The target was the sulfurtransferase TusE from Nitrospirota.

Target sequence: MICFEGRFIPLDENGHLVNAGDWSEDLAIHLAELDGLTLDHRHWLVIRFIRDYHGIYDSVPMPKILVKGLNKAAGEERYNIRFLYGLFPGHPMRRSCRYAGVPQPAGCT

Starting minibinder sequence: MSRAEKRRRLAELKKIQAPYNAILMVLQQAQDEERSKANKDEEKLNKLFEMNNEVYRPSSKVDDEIEQLEKELAQ

This is the structural model for those sequences.
């Protein structure tokens, strides 16, 4: 649980949102700042992709799907898996899903 | 290509796709585990990244053809 804008926002034991309706871009920024990360336009490409994908498929994309989707949007082979590790140090799928307000990736725990 | 031919090709591609996805999952888990350590082995991480790229490139092409065929068969 965290305090944000004068409200207590419930989080699970891994730091992911319990209630999807609590998500906002300002909350994502706040969660990243608590981890020492400043979100820039590249982070937002990933976060928005994950949110859009989850809205359609009710699941988290595999890293290859994420990378391919970003490259399709860019119109060229610009991104790879190393790009994700550079943006979201440590565990890129867990961190990016946390900031995107979607469930922790299945089978990765 | 006829609808029957598309279905046969799609089945073949899915047989190819499954082991690619399995290998990529193992490589992802290995990279995540190593990066979670305090004393990361950078040589191991570089090898895992190179292996991931070797699998990712052909896997992505298989995924593209599967996606296209599924779209055509849904028409």
């Amino acid at each position: 649980m965290i305090c944000f804008e004068g409200r207590f926002i419930p989080l699970d034991e891994n730091g992911h949102l319990v209630n999807a309706g609590d998500w906002s871009e300002d909350l994502a920024i706040h969660l990243a700042e608590l981890d020492g990360l400043t979100l820039d336009h590249r982070h937002w490409l990933v976060i928005r992709f994950i949110r859009d994908y989850h809205g359609i498929y009710d699941s988290v994309p595999m890293p290859k799907i994420l990378v391919k989707g970003l490259n399709k949007a860019a119109g060229e082979e610009r991104y790879n898996i190393r790009f994700l590790y550079g943006l979201f140090p440590g565990h890129p799928m867990r961190r990016s899903c946390r900031y995107a307000g979607v469930p922790q990736p299945a089978g990765c725990t | 290509m006829s609808r029957a031919e598309k279905r046969r090709r799609l089945a073949e591609l899915k047989k190819i796709q499954a082991p690619y996805n399995a290998i990529l999952m193992v490589l992802q888990q290995a990279q995540d585990e190593e990066r979670s350590k305090a004393n990361k082995d950078e040589e191991k991480l570089n090898k895992l990244f190179e292996m991931n790229n070797e699998v990712y490139r052909p896997s992505s092409k298989v995924d593209d053809e599967i996606e296209q065929l599924e779209k055509e068969l849904a028409q």

All structures and effects on binding described here were computed, and none was tested experimentally.

The first variant carried R7E, in helix 1 of the binder, and in predicted binding it was neither a clear gain nor a clear loss. Neither it nor the starting design could be placed reliably on the target, so the charge reversal could not be linked to any contact. The starting design remained the baseline, the best design so far.

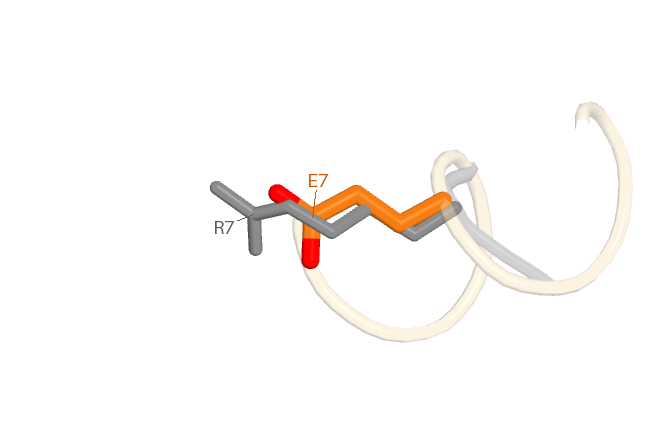
R7E with the old binder overlaid on the new pose, showing the old side chain in gray and the new in orange, with no target residue (otherwise blue) near enough to draw. Dashes in these pictures mark polar contacts in a single prediction; some don't hold up in repeat predictions, and the text doesn't count them.

Modeled binding after S59A, in helix 2, was weaker. Alanine lacks the serine hydroxyl and its capacity for hydrogen bonding, but with the docking uncertain before and after, no lost partner could be identified.

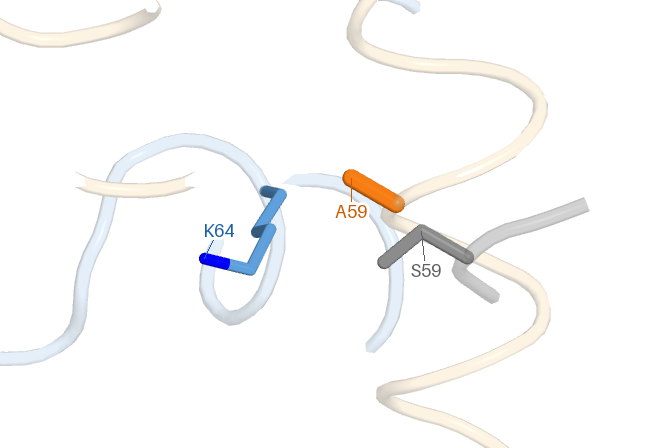
S59A beside target K64.

According to the prediction, the N46Y variant bound the target worse than the baseline. A small amide on helix 2 became a bulky aromatic side chain. The binder still had no dependable position on the target, leaving the cause open.

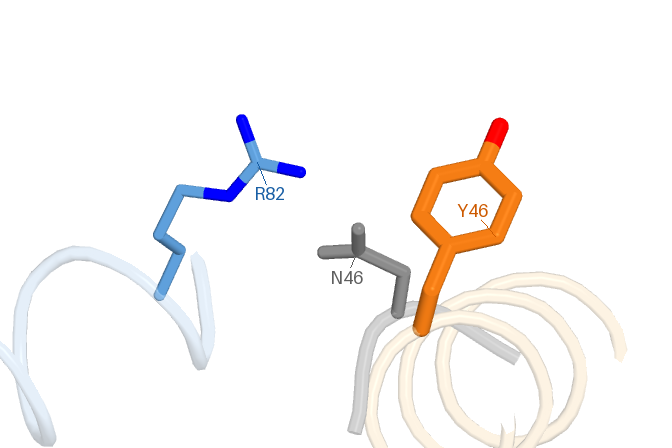
N46Y beside target R82.

In terms of computed binding, E67F was a step backward. The mutation exchanged a negative charge late in helix 2 for a hydrophobic ring, without producing a defined interface that could explain the loss.

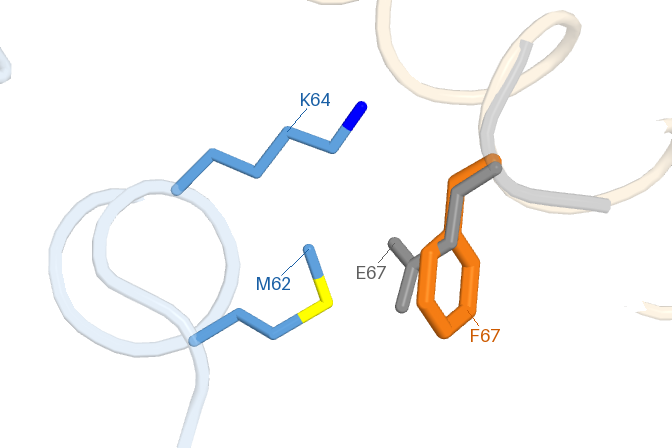
E67F with target M62 and K64, the old binder overlaid on the new pose.

Binding after N21Q was predicted to be weaker. This helix 1 mutation kept the amide and extended it by one methylene group. The modeled complexes were too uncertain to show why the extra length was unfavorable.

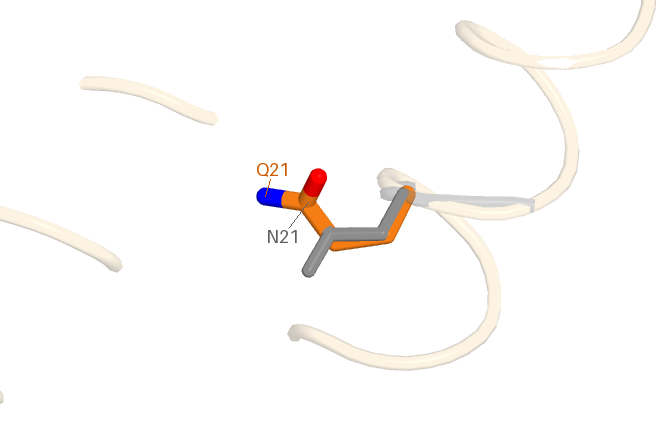
N21Q with the old binder overlaid on the new pose and no target residue near enough to draw.

The Y56Q variant was expected to bind less well than the baseline. Removing an aromatic ring from helix 2 may have cost a useful packing surface, although neither design docked consistently enough to confirm this.

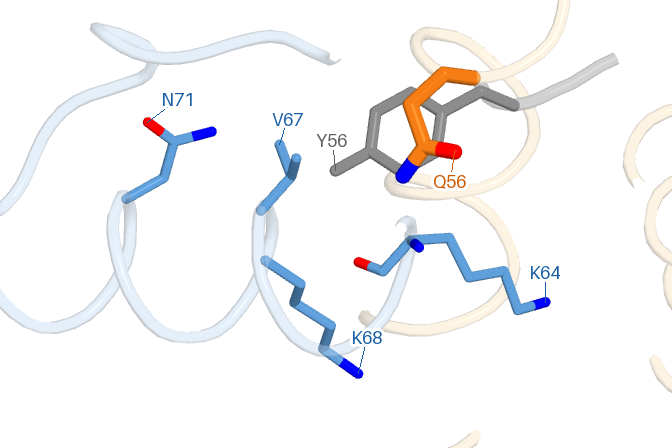
Y56Q with target K64, V67, K68 and N71.

For predicted binding, F49E was about level with the baseline, and it was not carried forward. Replacing a hydrophobic ring on helix 2 with a carboxylate is a drastic change, but a tie between two uncertainly docked designs said little about the role of the ring in a formed interface.

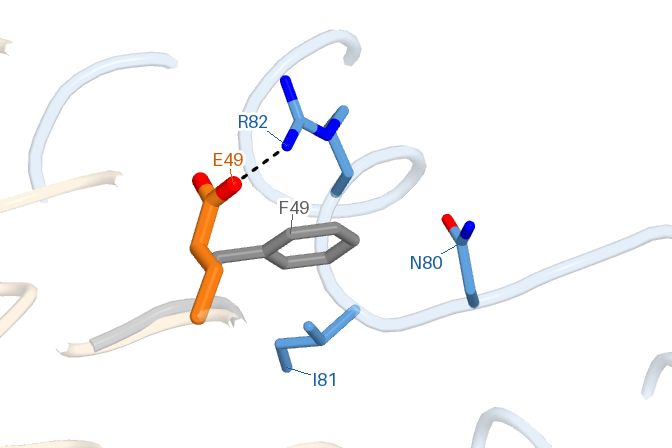
F49E with target N80, I81 and R82.

Computed binding after N21L was weaker. Leucine is close to asparagine in size, but its side chain cannot form hydrogen bonds. Together with N21Q, this suggested that both short reach and polarity mattered here, though there were no reliable contacts to support the inference.

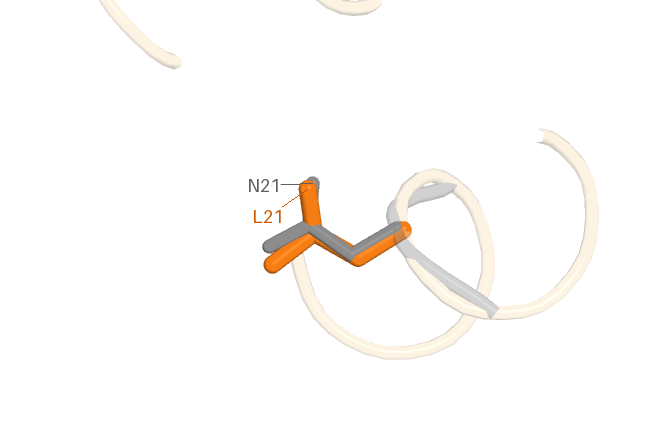
N21L with the old binder overlaid on the new pose and no target residue within drawing range.

According to the prediction, the E67L variant bound worse than the baseline. An aliphatic side chain thus fared like the aromatic one at this position, and the orientation of the binder again went unresolved.

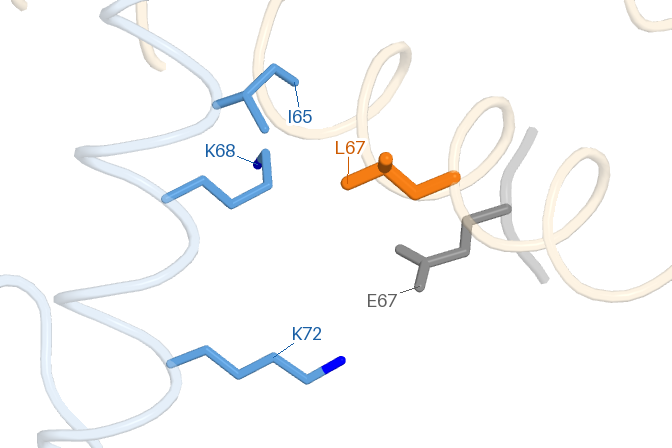
E67L with target I65, K68 and K72.

In modeled binding, L24M was a step back from the baseline. This helix 1 position stayed hydrophobic but traded a branched side chain for a longer, more flexible one. No trustworthy contacts were available to account for the difference.

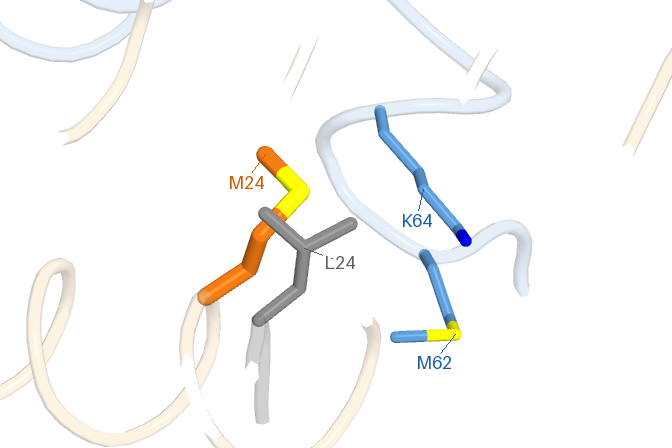
L24M with target M62 and K64.

Binding after E67R was computed to be weaker, with docking still uncertain. Phenylalanine, leucine and arginine had all fallen short of glutamate, so the shared loss of negative charge was a possible cause. The baseline was still the starting design.

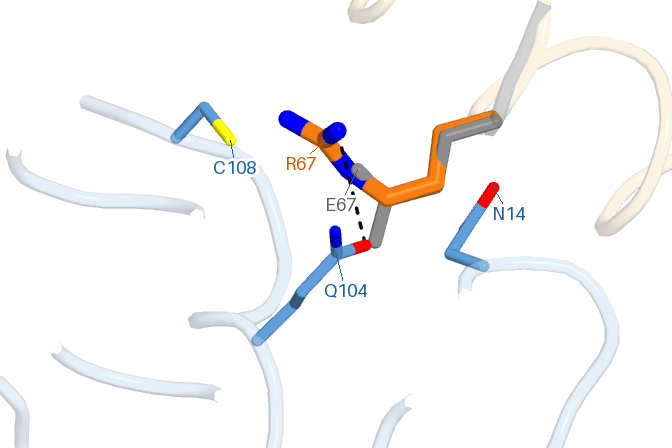
E67R with target N14, Q104 and C108, the old binder overlaid on the new pose.

The M25F variant was predicted to bind the target better than the baseline, and the binder now took up a defined position. The new phenylalanine on helix 1 only grazed target G107, too little contact to explain the gain. The rigid ring may instead have helped to shape the binding face. M25F became the baseline.

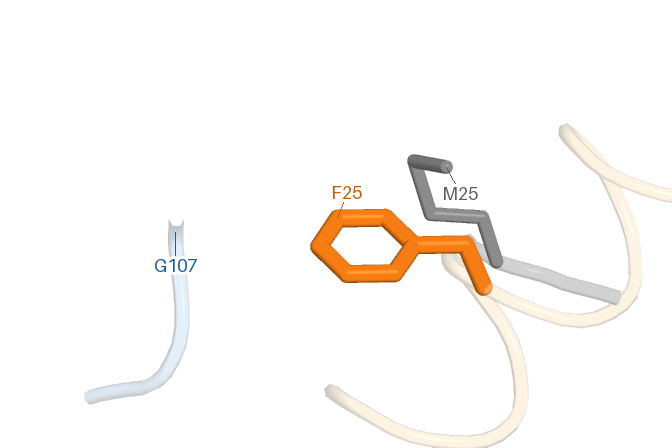
M25F beside target G107.

In terms of predicted binding, adding D32G was a large step backward. In the baseline, D32 on helix 1 hydrogen-bonded to target Y85 and lay against both Y85 and H91. With glycine, the binder could no longer be placed reliably. Loss of the carboxylate probably removed an anchor, and glycine may also have loosened the helix.

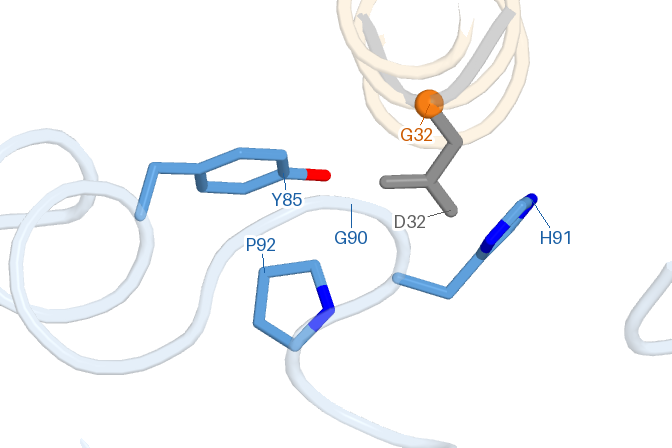
D32G overlaid on the earlier design's pose, with target Y85, G90, H91 and P92.

Modeled binding after N53D was much stronger. On helix 2, N53 had made no persistent contact with the target, whereas D53 formed a hydrogen bond to target N80. One turn along the helix, binder Y56 also came to rest against target V67. Aspartate has nearly the shape of asparagine but is a charged, stronger hydrogen-bond acceptor, and it may have helped seat helix 2 on a surface rich in lysine and arginine. M25F+N53D became the baseline.

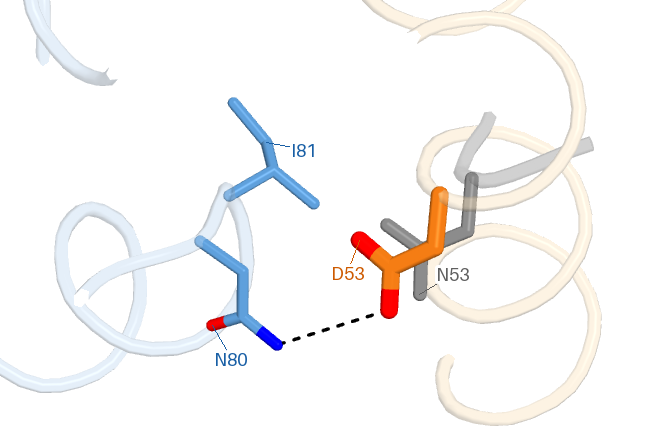
N53D with target N80 and I81.

According to the prediction, the D32R variant bound far worse than this baseline. Arginine lay against target Y85 and H91 and hydrogen-bonded to H91, while binder R35 gained a hydrogen bond to the backbone of target G90. However, the hydrogen bond from D32 to target Y85 was lost. The new contacts apparently could not make up for replacing a compact acceptor with a long, positively charged donor.

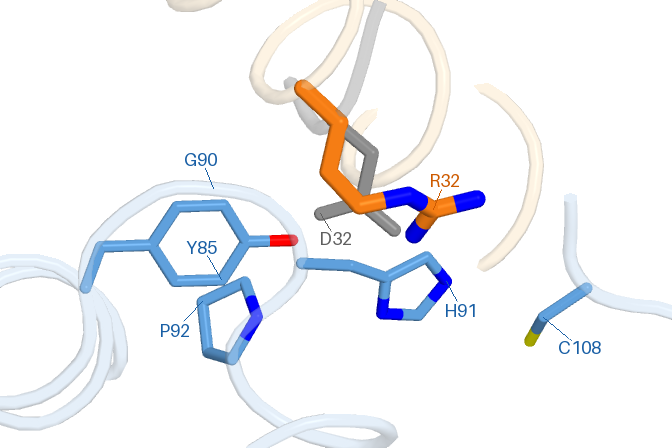
D32R with target Y85, G90, H91, P92 and C108.

In computed binding, D32E was a large setback, even though it preserved the charge. Glutamate touched target Y85 but kept neither the hydrogen bond to it nor the contact with target H91. Binder R35 again bonded to the target G90 backbone, while binder Y56 lost contact with target V67. The extra methylene probably misplaced the carboxylate, with effects reaching the other helix. All three replacements pointed to a need for the particular geometry of aspartate, and D32 was retained.

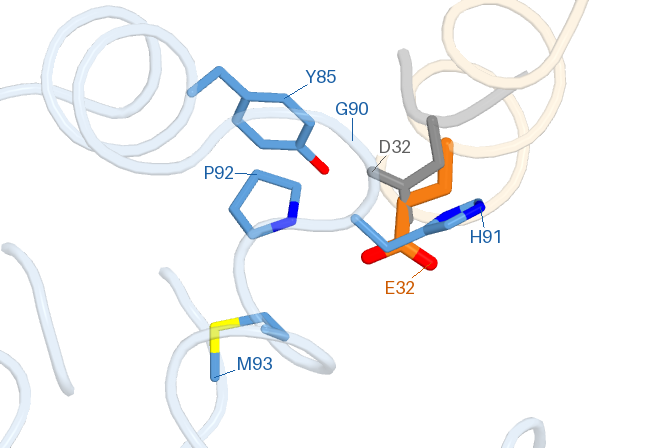
D32E with target Y85, G90, H91, P92 and M93.

Binding after R35D was predicted to be stronger. On helix 1, R35 had rested against target Y85 and hydrogen-bonded to the backbone of Y85 and F88. D35 gave up those bonds, stayed in contact with Y85, and settled against target G90, hydrogen-bonding to its backbone. A short acceptor may have fitted this target loop better than a long donor, and the negative charge may have suited the generally basic site. A bond to G90 was no guarantee of improvement, since D32R and D32E had each gained one through R35. R35D was carried forward.

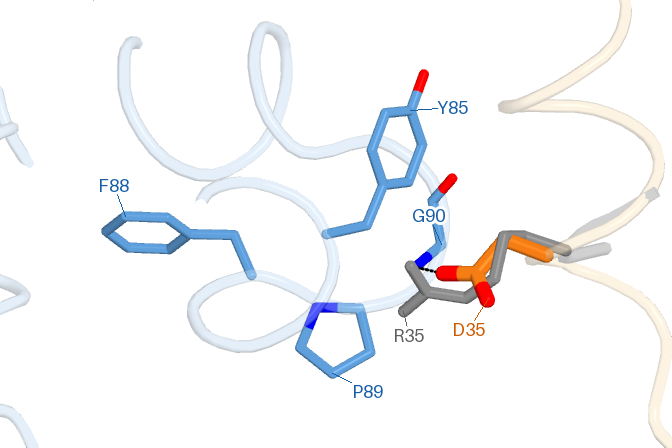
R35D with target Y85, F88, P89 and G90.

The best design overall was M25F+R35D+N53D. It was predicted to bind far better than the starting design, and its interface was modeled with confidence.

Final sequence: MSRAEKRRRLAELKKIQAPYNAILFVLQQAQDEEDSKANKDEEKLNKLFEMNDEVYRPSSKVDDEIEQLEKELAQ

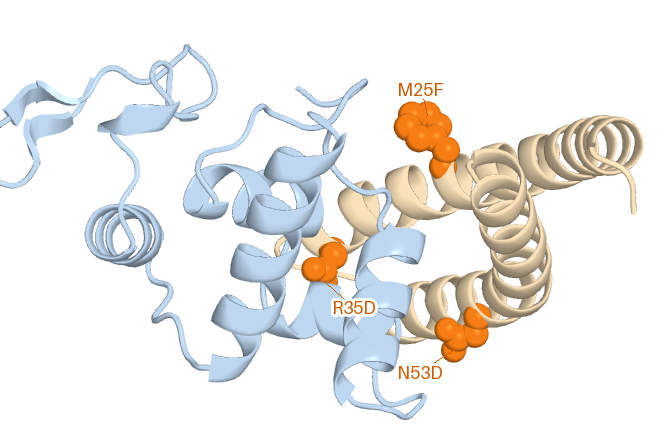
The final complex, with the target in pale blue, the binder in pale orange and the side chains from M25F+R35D+N53D as orange spheres.

The predictions favored a binder that met target Y85 and the nearby G90–H91 loop with short acidic side chains on helix 1. In the final model, binder D32 hydrogen-bonded to Y85 and H91, D35 to the G90 backbone, and Q31 to Y85. Earlier in the same helix, N21 touched target M62 and hydrogen-bonded to target K64, while L24 and Q28 lay against target K64 and P63, respectively.

On helix 2, the favored design combined aromatic packing with polar and acidic partners for the basic residues of the target. Binder F49 covered target I81, R82 and Y85, N52 touched target I81, and Y56 lay against target K64 and V67. Binder N46, S59 and S60 hydrogen-bonded to target R82, K64 and K68, respectively, and binder D63 and D64 formed salt bridges with K64 and K68. These roles came from the final structure and were not probed in that background; F49E had made little predicted difference in the starting design. Conversely, phenylalanine at 25 and aspartate at 53 each improved predicted binding without appearing among the final contacts, so their benefit may have been partly indirect.

The predictions argued most strongly against removing, lengthening or reversing the charge of the binder D32 side chain. With less structural support, they also disfavored the replacements tried at binder N21, L24, N46, Y56, S59 and E67. Overall, they favored compact, well-placed acceptors next to aromatic packing, and gave no consistent reward for extra bulk or for negative charge regardless of position.